Changes to a minibinder against a bacterial CYTH domain-containing protein

The target is a CYTH domain-containing protein from bacteria.

Target sequence: MGFEKWEPQPEFERFPASVTIVQSRLIRLPSPVASMLRLRGKSSANLYYDKKRKVIGIRALDRKEEGAAKIRQSGKSTSLHVPSFFRSYEIEIPGIKRFHCWYDEKERMAMIDISRPSPRGRPAGT

Starting binder sequence: GLTEEDVLERFYEFYAALLGRFLGEDDEEYEEAAARNLYRAVSERLGEPNEEFRRAARETARRVREARTQEEGEAIYSEFLAYLKRLIA

Backbone model:
């Protein structure tokens, strides 16, 4: 019985941080991810969308501003409930899916690549 | 009181907490907080505690934990969402 060669999927060549998006409404970040994205302890953010690359940008604000999206901090979770944002850009994400994210030092904001969902979650344990 | 959208915000937190396990998210503390927050939001919206809703939410959570696939869990949540929308309309 021979071994089959394991071929990594493109999304497995690295284990990047990921966020969860639910029903084109909620962006949910566990505490370590929210910290990496500079969203822990913040109460509001401006949202941006790069339509060509399908990247959501989130830039936290140091103070609450009118019209900014609200960031909810609940225990060890950070979330944004923003159905109008998803609707405005006609972004349809059915069910619950994970997407790769990173903090962009140049733009000074969190980035979420929604062009392709991750087929499995970030490994637990760190 | 709270608006319907305010309650739905807590609903989708609860959804994320329970169905996130299919994505490798295992956060019991988040799940407990989300359930509590949803129950409070529903109670506030209705103006009184609702034990029937509390039981329905617990039963839904149990059914989702027993679901074998994410699709099964999502179907259970779609039923619960329809129920919730009727309740708080």
């Amino acid at each position: 019985m021979g071994f089959e060669k394991w071929e990594p999927q493109p999304e497995f060549e690295r284990f990047p941080a990921s966020v969860t998006i639910v029903q084109s409404r909620l962006i949910r970040l566990p505490s370590p991810v929210a910290s990496m994205l500079r969203l822990r302890g913040k109460s509001s953010a401006n949202l941006y969308y790069d339509k060509k690359r399908k990247v959501i940008g989130i830039r936290a604000l140091d103070r609450k501003e009118e019209g900014a999206a609200k960031i909810r901090q609940s225990g060890k979770s950070t979330s944004l409930h923003v159905p109008s944002f998803f609707r405005s850009y006609e972004i349809e994400i059915p069910g619950i899916k994970r997407f790769h994210c990173w903090y962009d030092e140049k733009e000074r904001m969190a980035m979420i690549d929604i062009s392709r969902p991750s087929p499995r979650g970030r490994p637990a344990g760190t | 009181g709270l608006t319907e959208e305010d309650v739905l915000e807590r609903f989708y937190e609860f959804y994320a907490a329970l169905l996130g396990r299919f994505l490798g998210e295992d956060d019991e503390e988040y799940e407990e907080a989300a359930a509590r927050n949803l129950y409070r939001a529903v109670s506030e919206r209705l103006g009184e505690p609702n034990e029937e809703f509390r039981r329905a939410a617990r039963e839904t959570a149990r059914r989702v934990r027993e679901a074998r696939t994410q699709e099964e869990g999502e179907a259970i949540y779609s039923e619960f969402l329809a129920y919730l929308k009727r309740l708080i309309a």

All structures and binding outcomes described here come from computational prediction, not from measurement.

Trial 1 makes E9H and L23P in the starting binder, which serves as the template. Binder E9 rests against target H81, and binder L23 against target I96, K97 and R98. Computed binding is about level, and the template stays. The binder shifts position: its H9 meets target R72, L80 and H81 and hydrogen bonds to S79, while its P23 only grazes target R98 and G121. A gain at one site may offset a loss at the other.

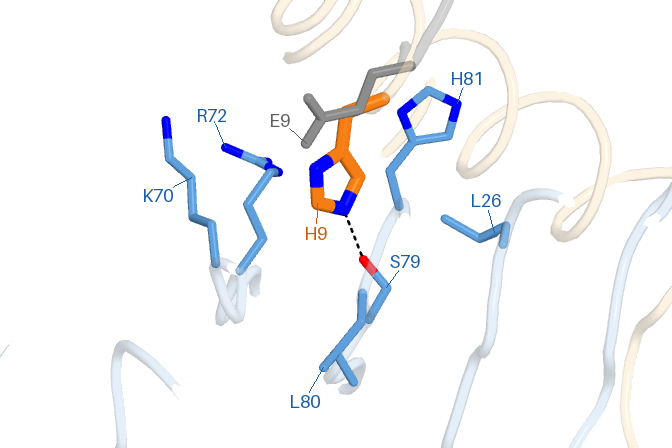
E9H, with the old side chain in gray, the new one in orange, and target residues including R72, S79 and H81 in blue. Dashes in these pictures mark polar contacts in a single prediction; the text follows the consensus of the predictions, so the two can differ.

Trial 2 makes L81E in binder helix 4, where the leucine has no lasting contact with the target. The change is computed to be favorable and enters the template. The glutamate just reaches target Q23, and binder E9 gains contact with target R72. A polar side chain may suit this polar edge better than leucine, though so light a contact explains little.

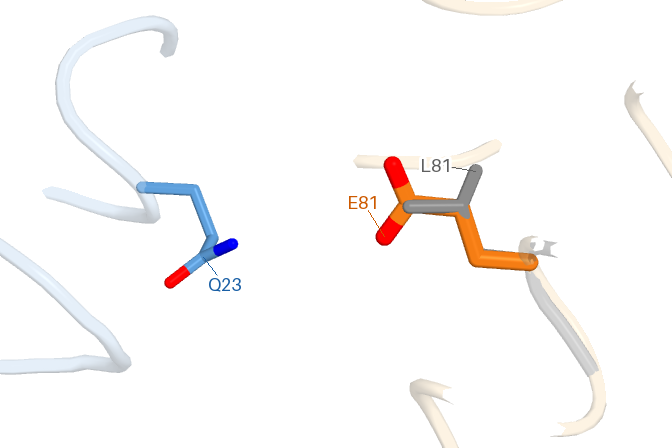
L81E beside target Q23.

Trial 3 combines E5Y and L23V. Binder E5 forms a salt bridge with target R25 and touches H81; binder L23 lies against target I96, K97 and R98. The modelled interaction is essentially unchanged, and neither change is kept. The tyrosine trades the glutamate's partners for target P83. The valine retains target I96 and R98, including a backbone hydrogen bond to R98, so a smaller aliphatic residue seems tolerable.

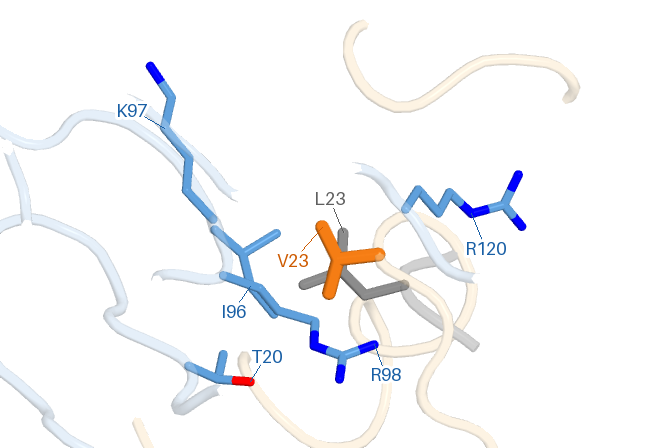
L23V with target I96, K97 and R98.

Trial 4 tests E13D and Q70K. Binder E13 touches target L26, pairs with R72 and hydrogen bonds to S79, while binder Q70 hydrogen bonds to the backbone of target I96. The pair is computed to be neutral and is not retained. The shorter aspartate holds only the salt bridge, and the lysine preserves the backbone bond, which may be enough at these sites.

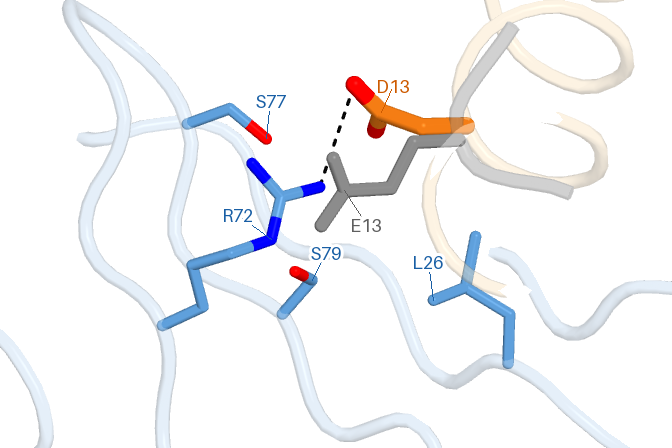
E13D among target L26, R72, S77 and S79.

Trial 5 makes Y15K in binder helix 1, where the tyrosine lies across target V22, Q23 and I96. The change is expected to hurt and is dropped. The lysine still touches target V22 and hydrogen bonds to Q23, but leaves I96. Binder E9 also loses its salt bridge to target K70. A flexible, charged chain probably covers this largely nonpolar patch less well than a ring.

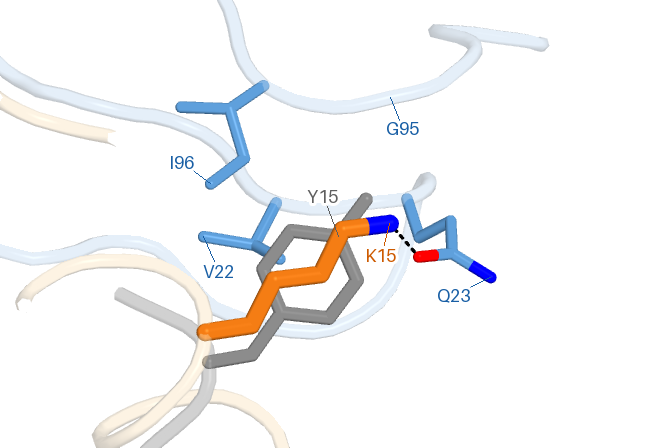
Y15K with target V22, Q23, G95 and I96.

Trial 6 pairs R10K with Y15E. Binder R10 sits near the like charges of target K70 and R72, and binder Y15 covers target V22, Q23 and I96. Computed binding goes down sharply, so the template stands. The lysine remains close to target R72, and the glutamate touches only I96. Loss of the ring is a plausible cause given trial 5, although the two changes are not separated.

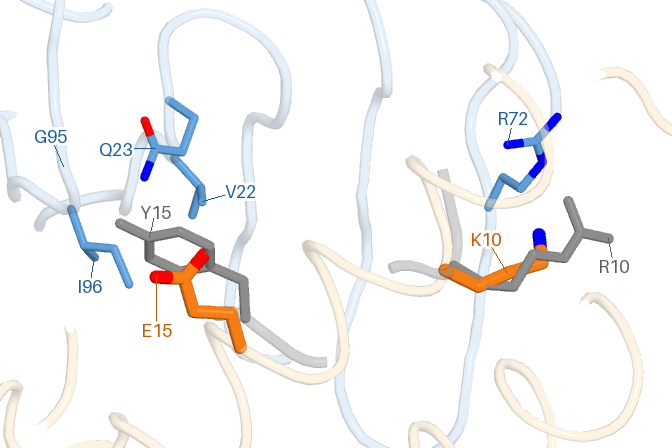
Y15E and R10K with target V22, Q23, R72 and I96.

Trial 7 makes E74D in binder helix 4. The glutamate touches target G95 and hydrogen bonds to the backbone of I96. Predicted binding hardly moves, and the template keeps E74. The aspartate only brushes target Q23 and G95, while binder Y15 gains a hydrogen bond to target Q23. The backbone bond appears dispensable, or else is compensated.

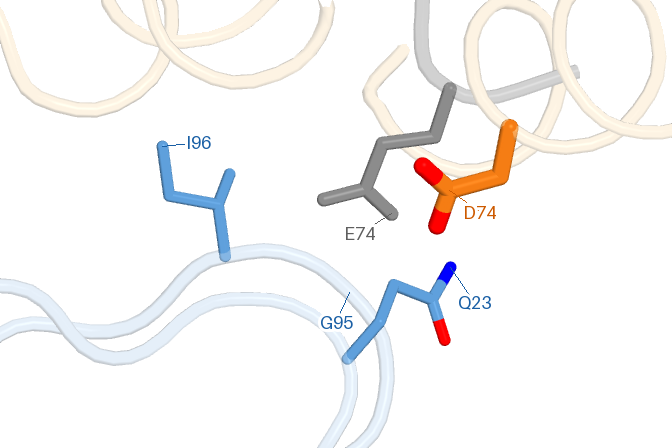
E74D near target Q23, G95 and I96.

Trial 8 introduces Y12L and E25W. Binder Y12 lies against target Q23, R25 and L26; binder loop residue E25 hydrogen bonds to target T20 and forms a salt bridge with R28. The pair is predicted to destabilize the complex greatly and is discarded. The leucine contacts target V22, R25, L26 and H81, and the tryptophan leans on R28 and P30. Nonpolar contact may be a poor substitute for the glutamate's polar bonds, but the missing tyrosine could matter too.

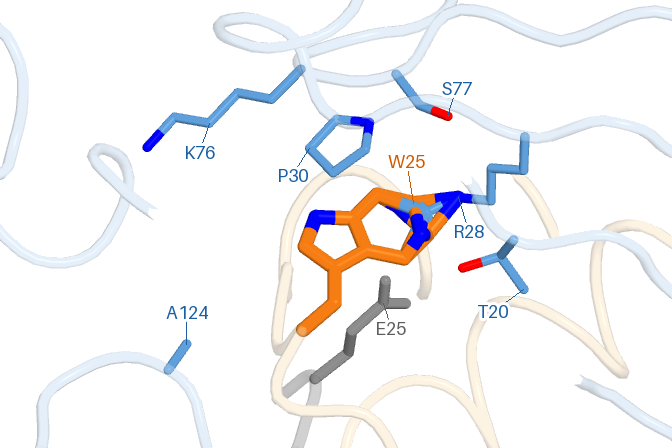
E25W with target T20, R28 and P30.

Trial 9 makes Y15F and G24Y. Binder Y15 covers target V22, Q23 and I96, and binder G24, in the loop, lightly meets target R122 and P123. The modelled interaction gets much weaker, and both are dropped. The phenylalanine keeps the same partners, while the new tyrosine lies along target R120, G121 and R122. Binder L23 loses target K97. Replacing glycine may strain the loop, or the hydroxyl of binder Y15 may matter; this trial cannot distinguish them.

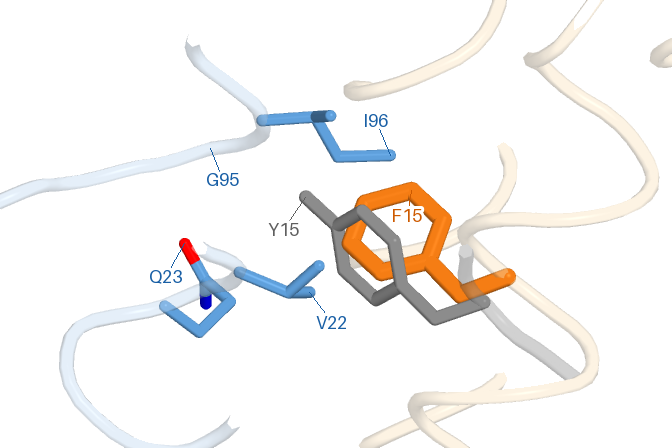
Y15F against target V22, Q23, G95 and I96.

Trial 10 makes Y15M alone, replacing the ring that spans target V22, Q23 and I96. It is computed to be strongly unfavorable, and the tyrosine stays. The methionine makes only faint contact with target I96, and the salt bridge from binder E9 to target K70 disappears. Hydrophobicity alone seems insufficient here, and the tyrosine's broad shape probably counts.

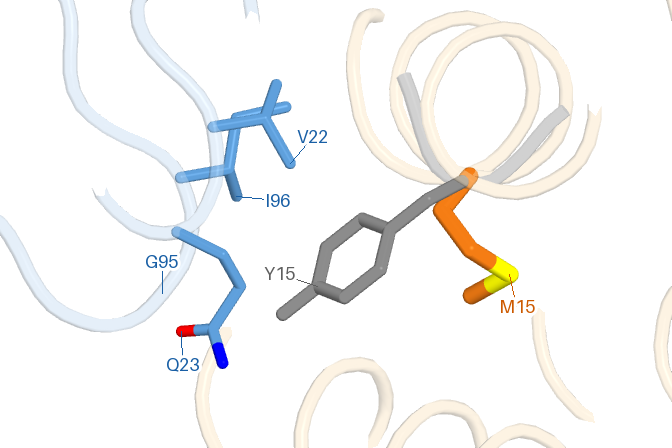
Y15M beside target V22, Q23, G95 and I96.

Trial 11 combines L18Q in binder helix 1 with Y77M in helix 4. Neither original residue touches the target consistently. The pair is predicted to stabilize the complex, and both join L81E in the template. The new residues have no steady target partners either, and binder E5 loses its salt bridge to target R25. The contacts do not explain the gain; an adjustment in how the binder's helices sit together is one possibility.

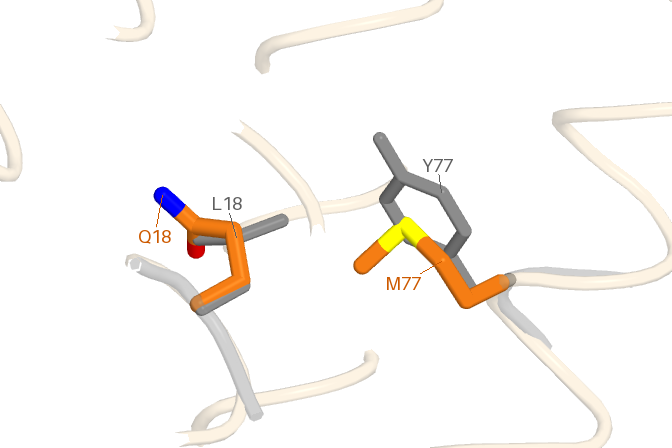
L18Q and Y77M, with no target residue near enough to be drawn.

Trial 12 makes T69V in a binder loop, where the threonine has no persistent target partner. Computed binding stays about the same, and the change is set aside. The valine also makes no lasting contact, which fits the outcome, although binder E29 loses touch with target K76.

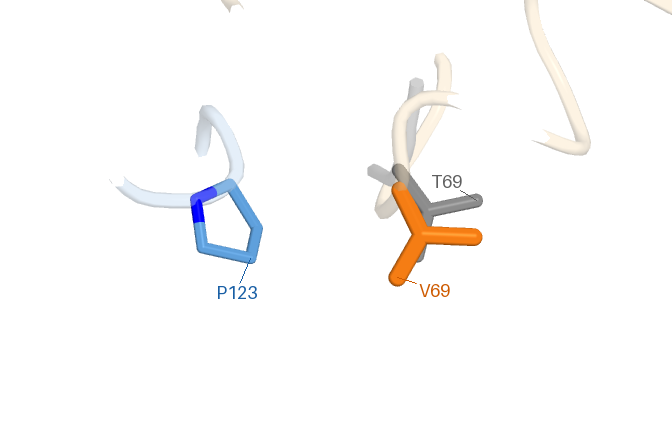
T69V with target P123.

Trial 13 tests A16E and D27W. Binder A16 lightly touches target V22, R28 and I96, and binder D27 forms a salt bridge with target R28. The pair is expected to hurt badly and is not kept. The glutamate presses against target T20, R28 and I96 and makes its own bridge to R28, while the tryptophan turns to P30 and K76. Binder E13 loses target L26. Crowding a charge into the alanine's space, removing the loop's acid, or both could be responsible.

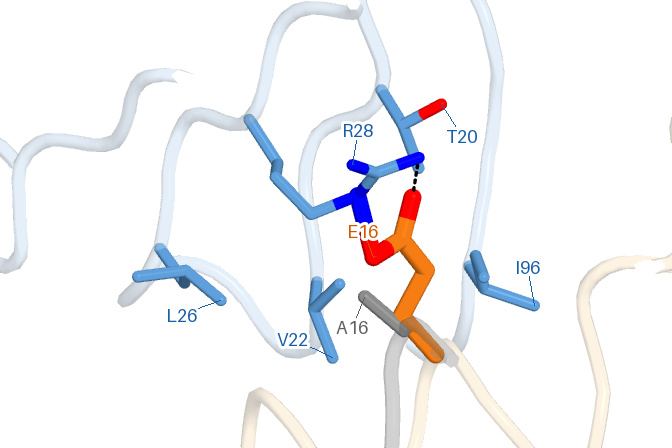
A16E among target T20, V22, R28 and I96.

Trial 14 makes L8F and R21W in binder helix 1. The leucine grazes target H81, and the arginine has no regular target contact. The modelled interaction gets weaker, so the template holds. The phenylalanine likewise only grazes target H81, and the tryptophan skims A124 and G125. Binder E9 loses its bridge to target K70, and binder E13 its packing against target R72. The added bulk may unsettle the helix while offering little new contact.

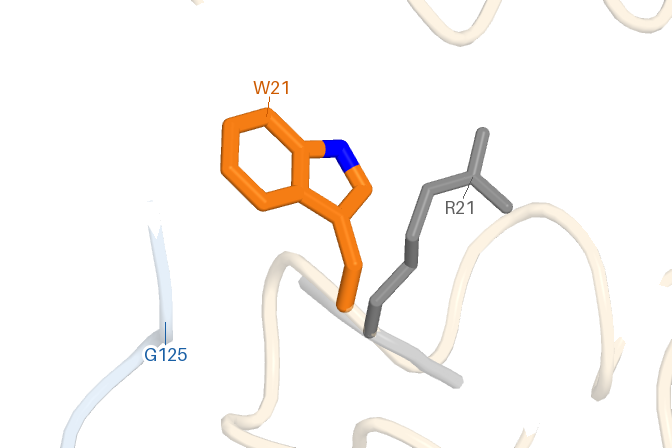
R21W near target G125.

Trial 15 makes E29D in binder helix 2, where the glutamate lies against target K76 in a salt bridge. The change is computed to make little difference and is left out. The shorter aspartate scarcely reaches target G75 and K76, while binder E5 gains a hydrogen bond to target H81. The lost bridge probably contributes little.

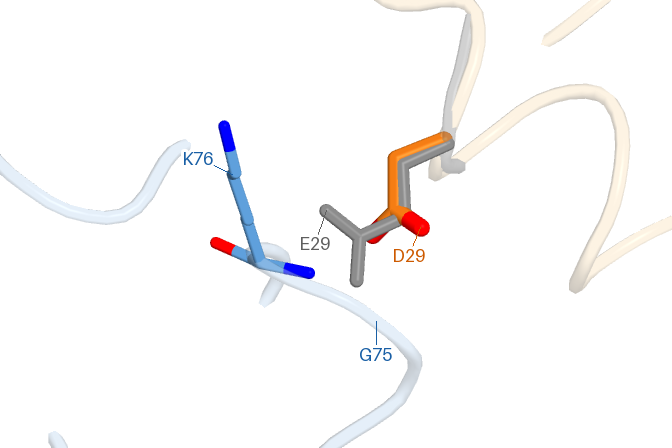
E29D next to target G75 and K76.

Trial 16 pairs Y12S with Q70E. Binder Y12 covers target Q23, R25 and L26, and binder Q70 touches target I96 and hydrogen bonds to its backbone. Computed binding goes down, and both are dropped. The serine touches target L26 and hydrogen bonds to H81, but gives up Q23 and R25. The glutamate loses the backbone bond, perhaps because it cannot donate a hydrogen bond as glutamine and lysine can. Either loss could account for the result.

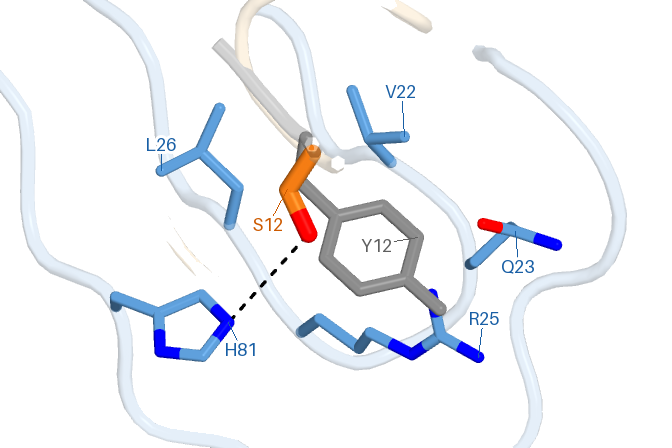
Y12S with target Q23, R25, L26 and H81.

Trial 17 introduces A16I and Y30Q. Binder A16 brushes target V22, R28 and I96; binder Y30, in helix 2, rests on target R28 and S77. The pair is computed to be unfavorable and is not adopted. The isoleucine makes fuller contact with target T20, V22, R28 and I96, whereas the glutamine only skims K76. Losing the ring against the arginine may outweigh the added contact, or the isoleucine may itself crowd the site.

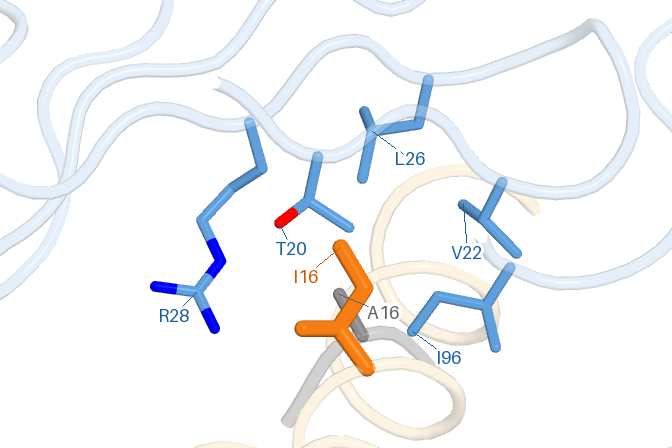
A16I among target T20, V22, R28 and I96.

Trial 18 makes R68K in a binder loop, where the arginine has no stable contact with the target. Predicted binding is much the same, and the template is retained. The lysine finds no steady partner either, so keeping the charge here presumably disturbs little.

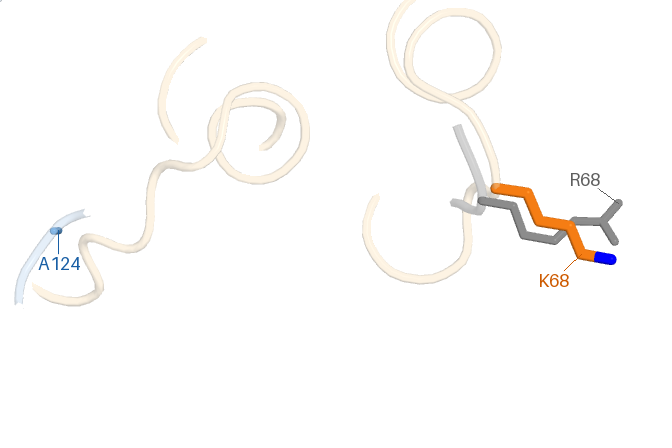
R68K with target A124.

The best design is the template from trial 11, carrying L18Q, Y77M and L81E. Its predicted binding is far better than that of the starting binder, and its interface is modelled with confidence.

Final binder sequence: GLTEEDVLERFYEFYAAQLGRFLGEDDEEYEEAAARNLYRAVSERLGEPNEEFRRAARETARRVREARTQEEGEAIMSEFEAYLKRLIA

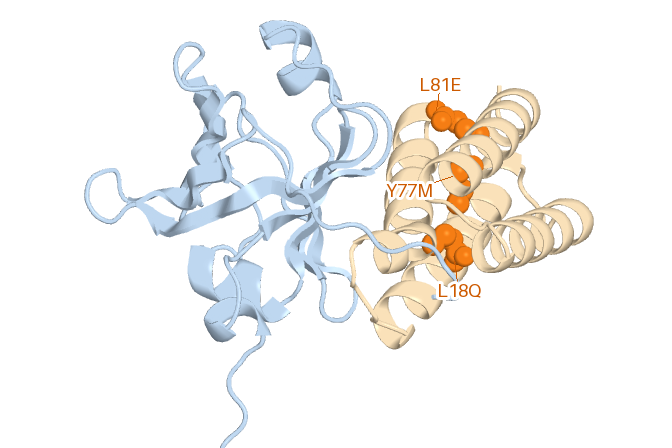
The whole final complex, with the target in pale blue, the binder in pale orange, and side chains that differ from the start as orange spheres.

Against this target, the predictions favor a binder whose first helix presents tyrosines alongside acidic residues. The clearest preference is for binder Y15 over target V22, Q23 and I96, where lysine and methionine each lower computed binding. Paired changes suggest, less firmly, keeping binder Y12 against target Q23, R25 and L26, binder Y30 against target R28 and S77, and binder E25 and D27 as acids facing target R28. Binder E9 and E13 supply acids for target K70 and R72; the K70 bridge is lost in most unfavorable trials, but also in a neutral one. Near target I96, the models retain aliphatic side chains at binder positions 19 and 23 and a hydrogen bond donor at 70.

The predictions also favor keeping binder Q18 and M77 together, along with E81, although these make little or no direct contact. They disfavor combinations that remove the interface tyrosines, replace the loop acids with tryptophan, enlarge binder A16 or G24, or put large rings at binder positions 8 and 21.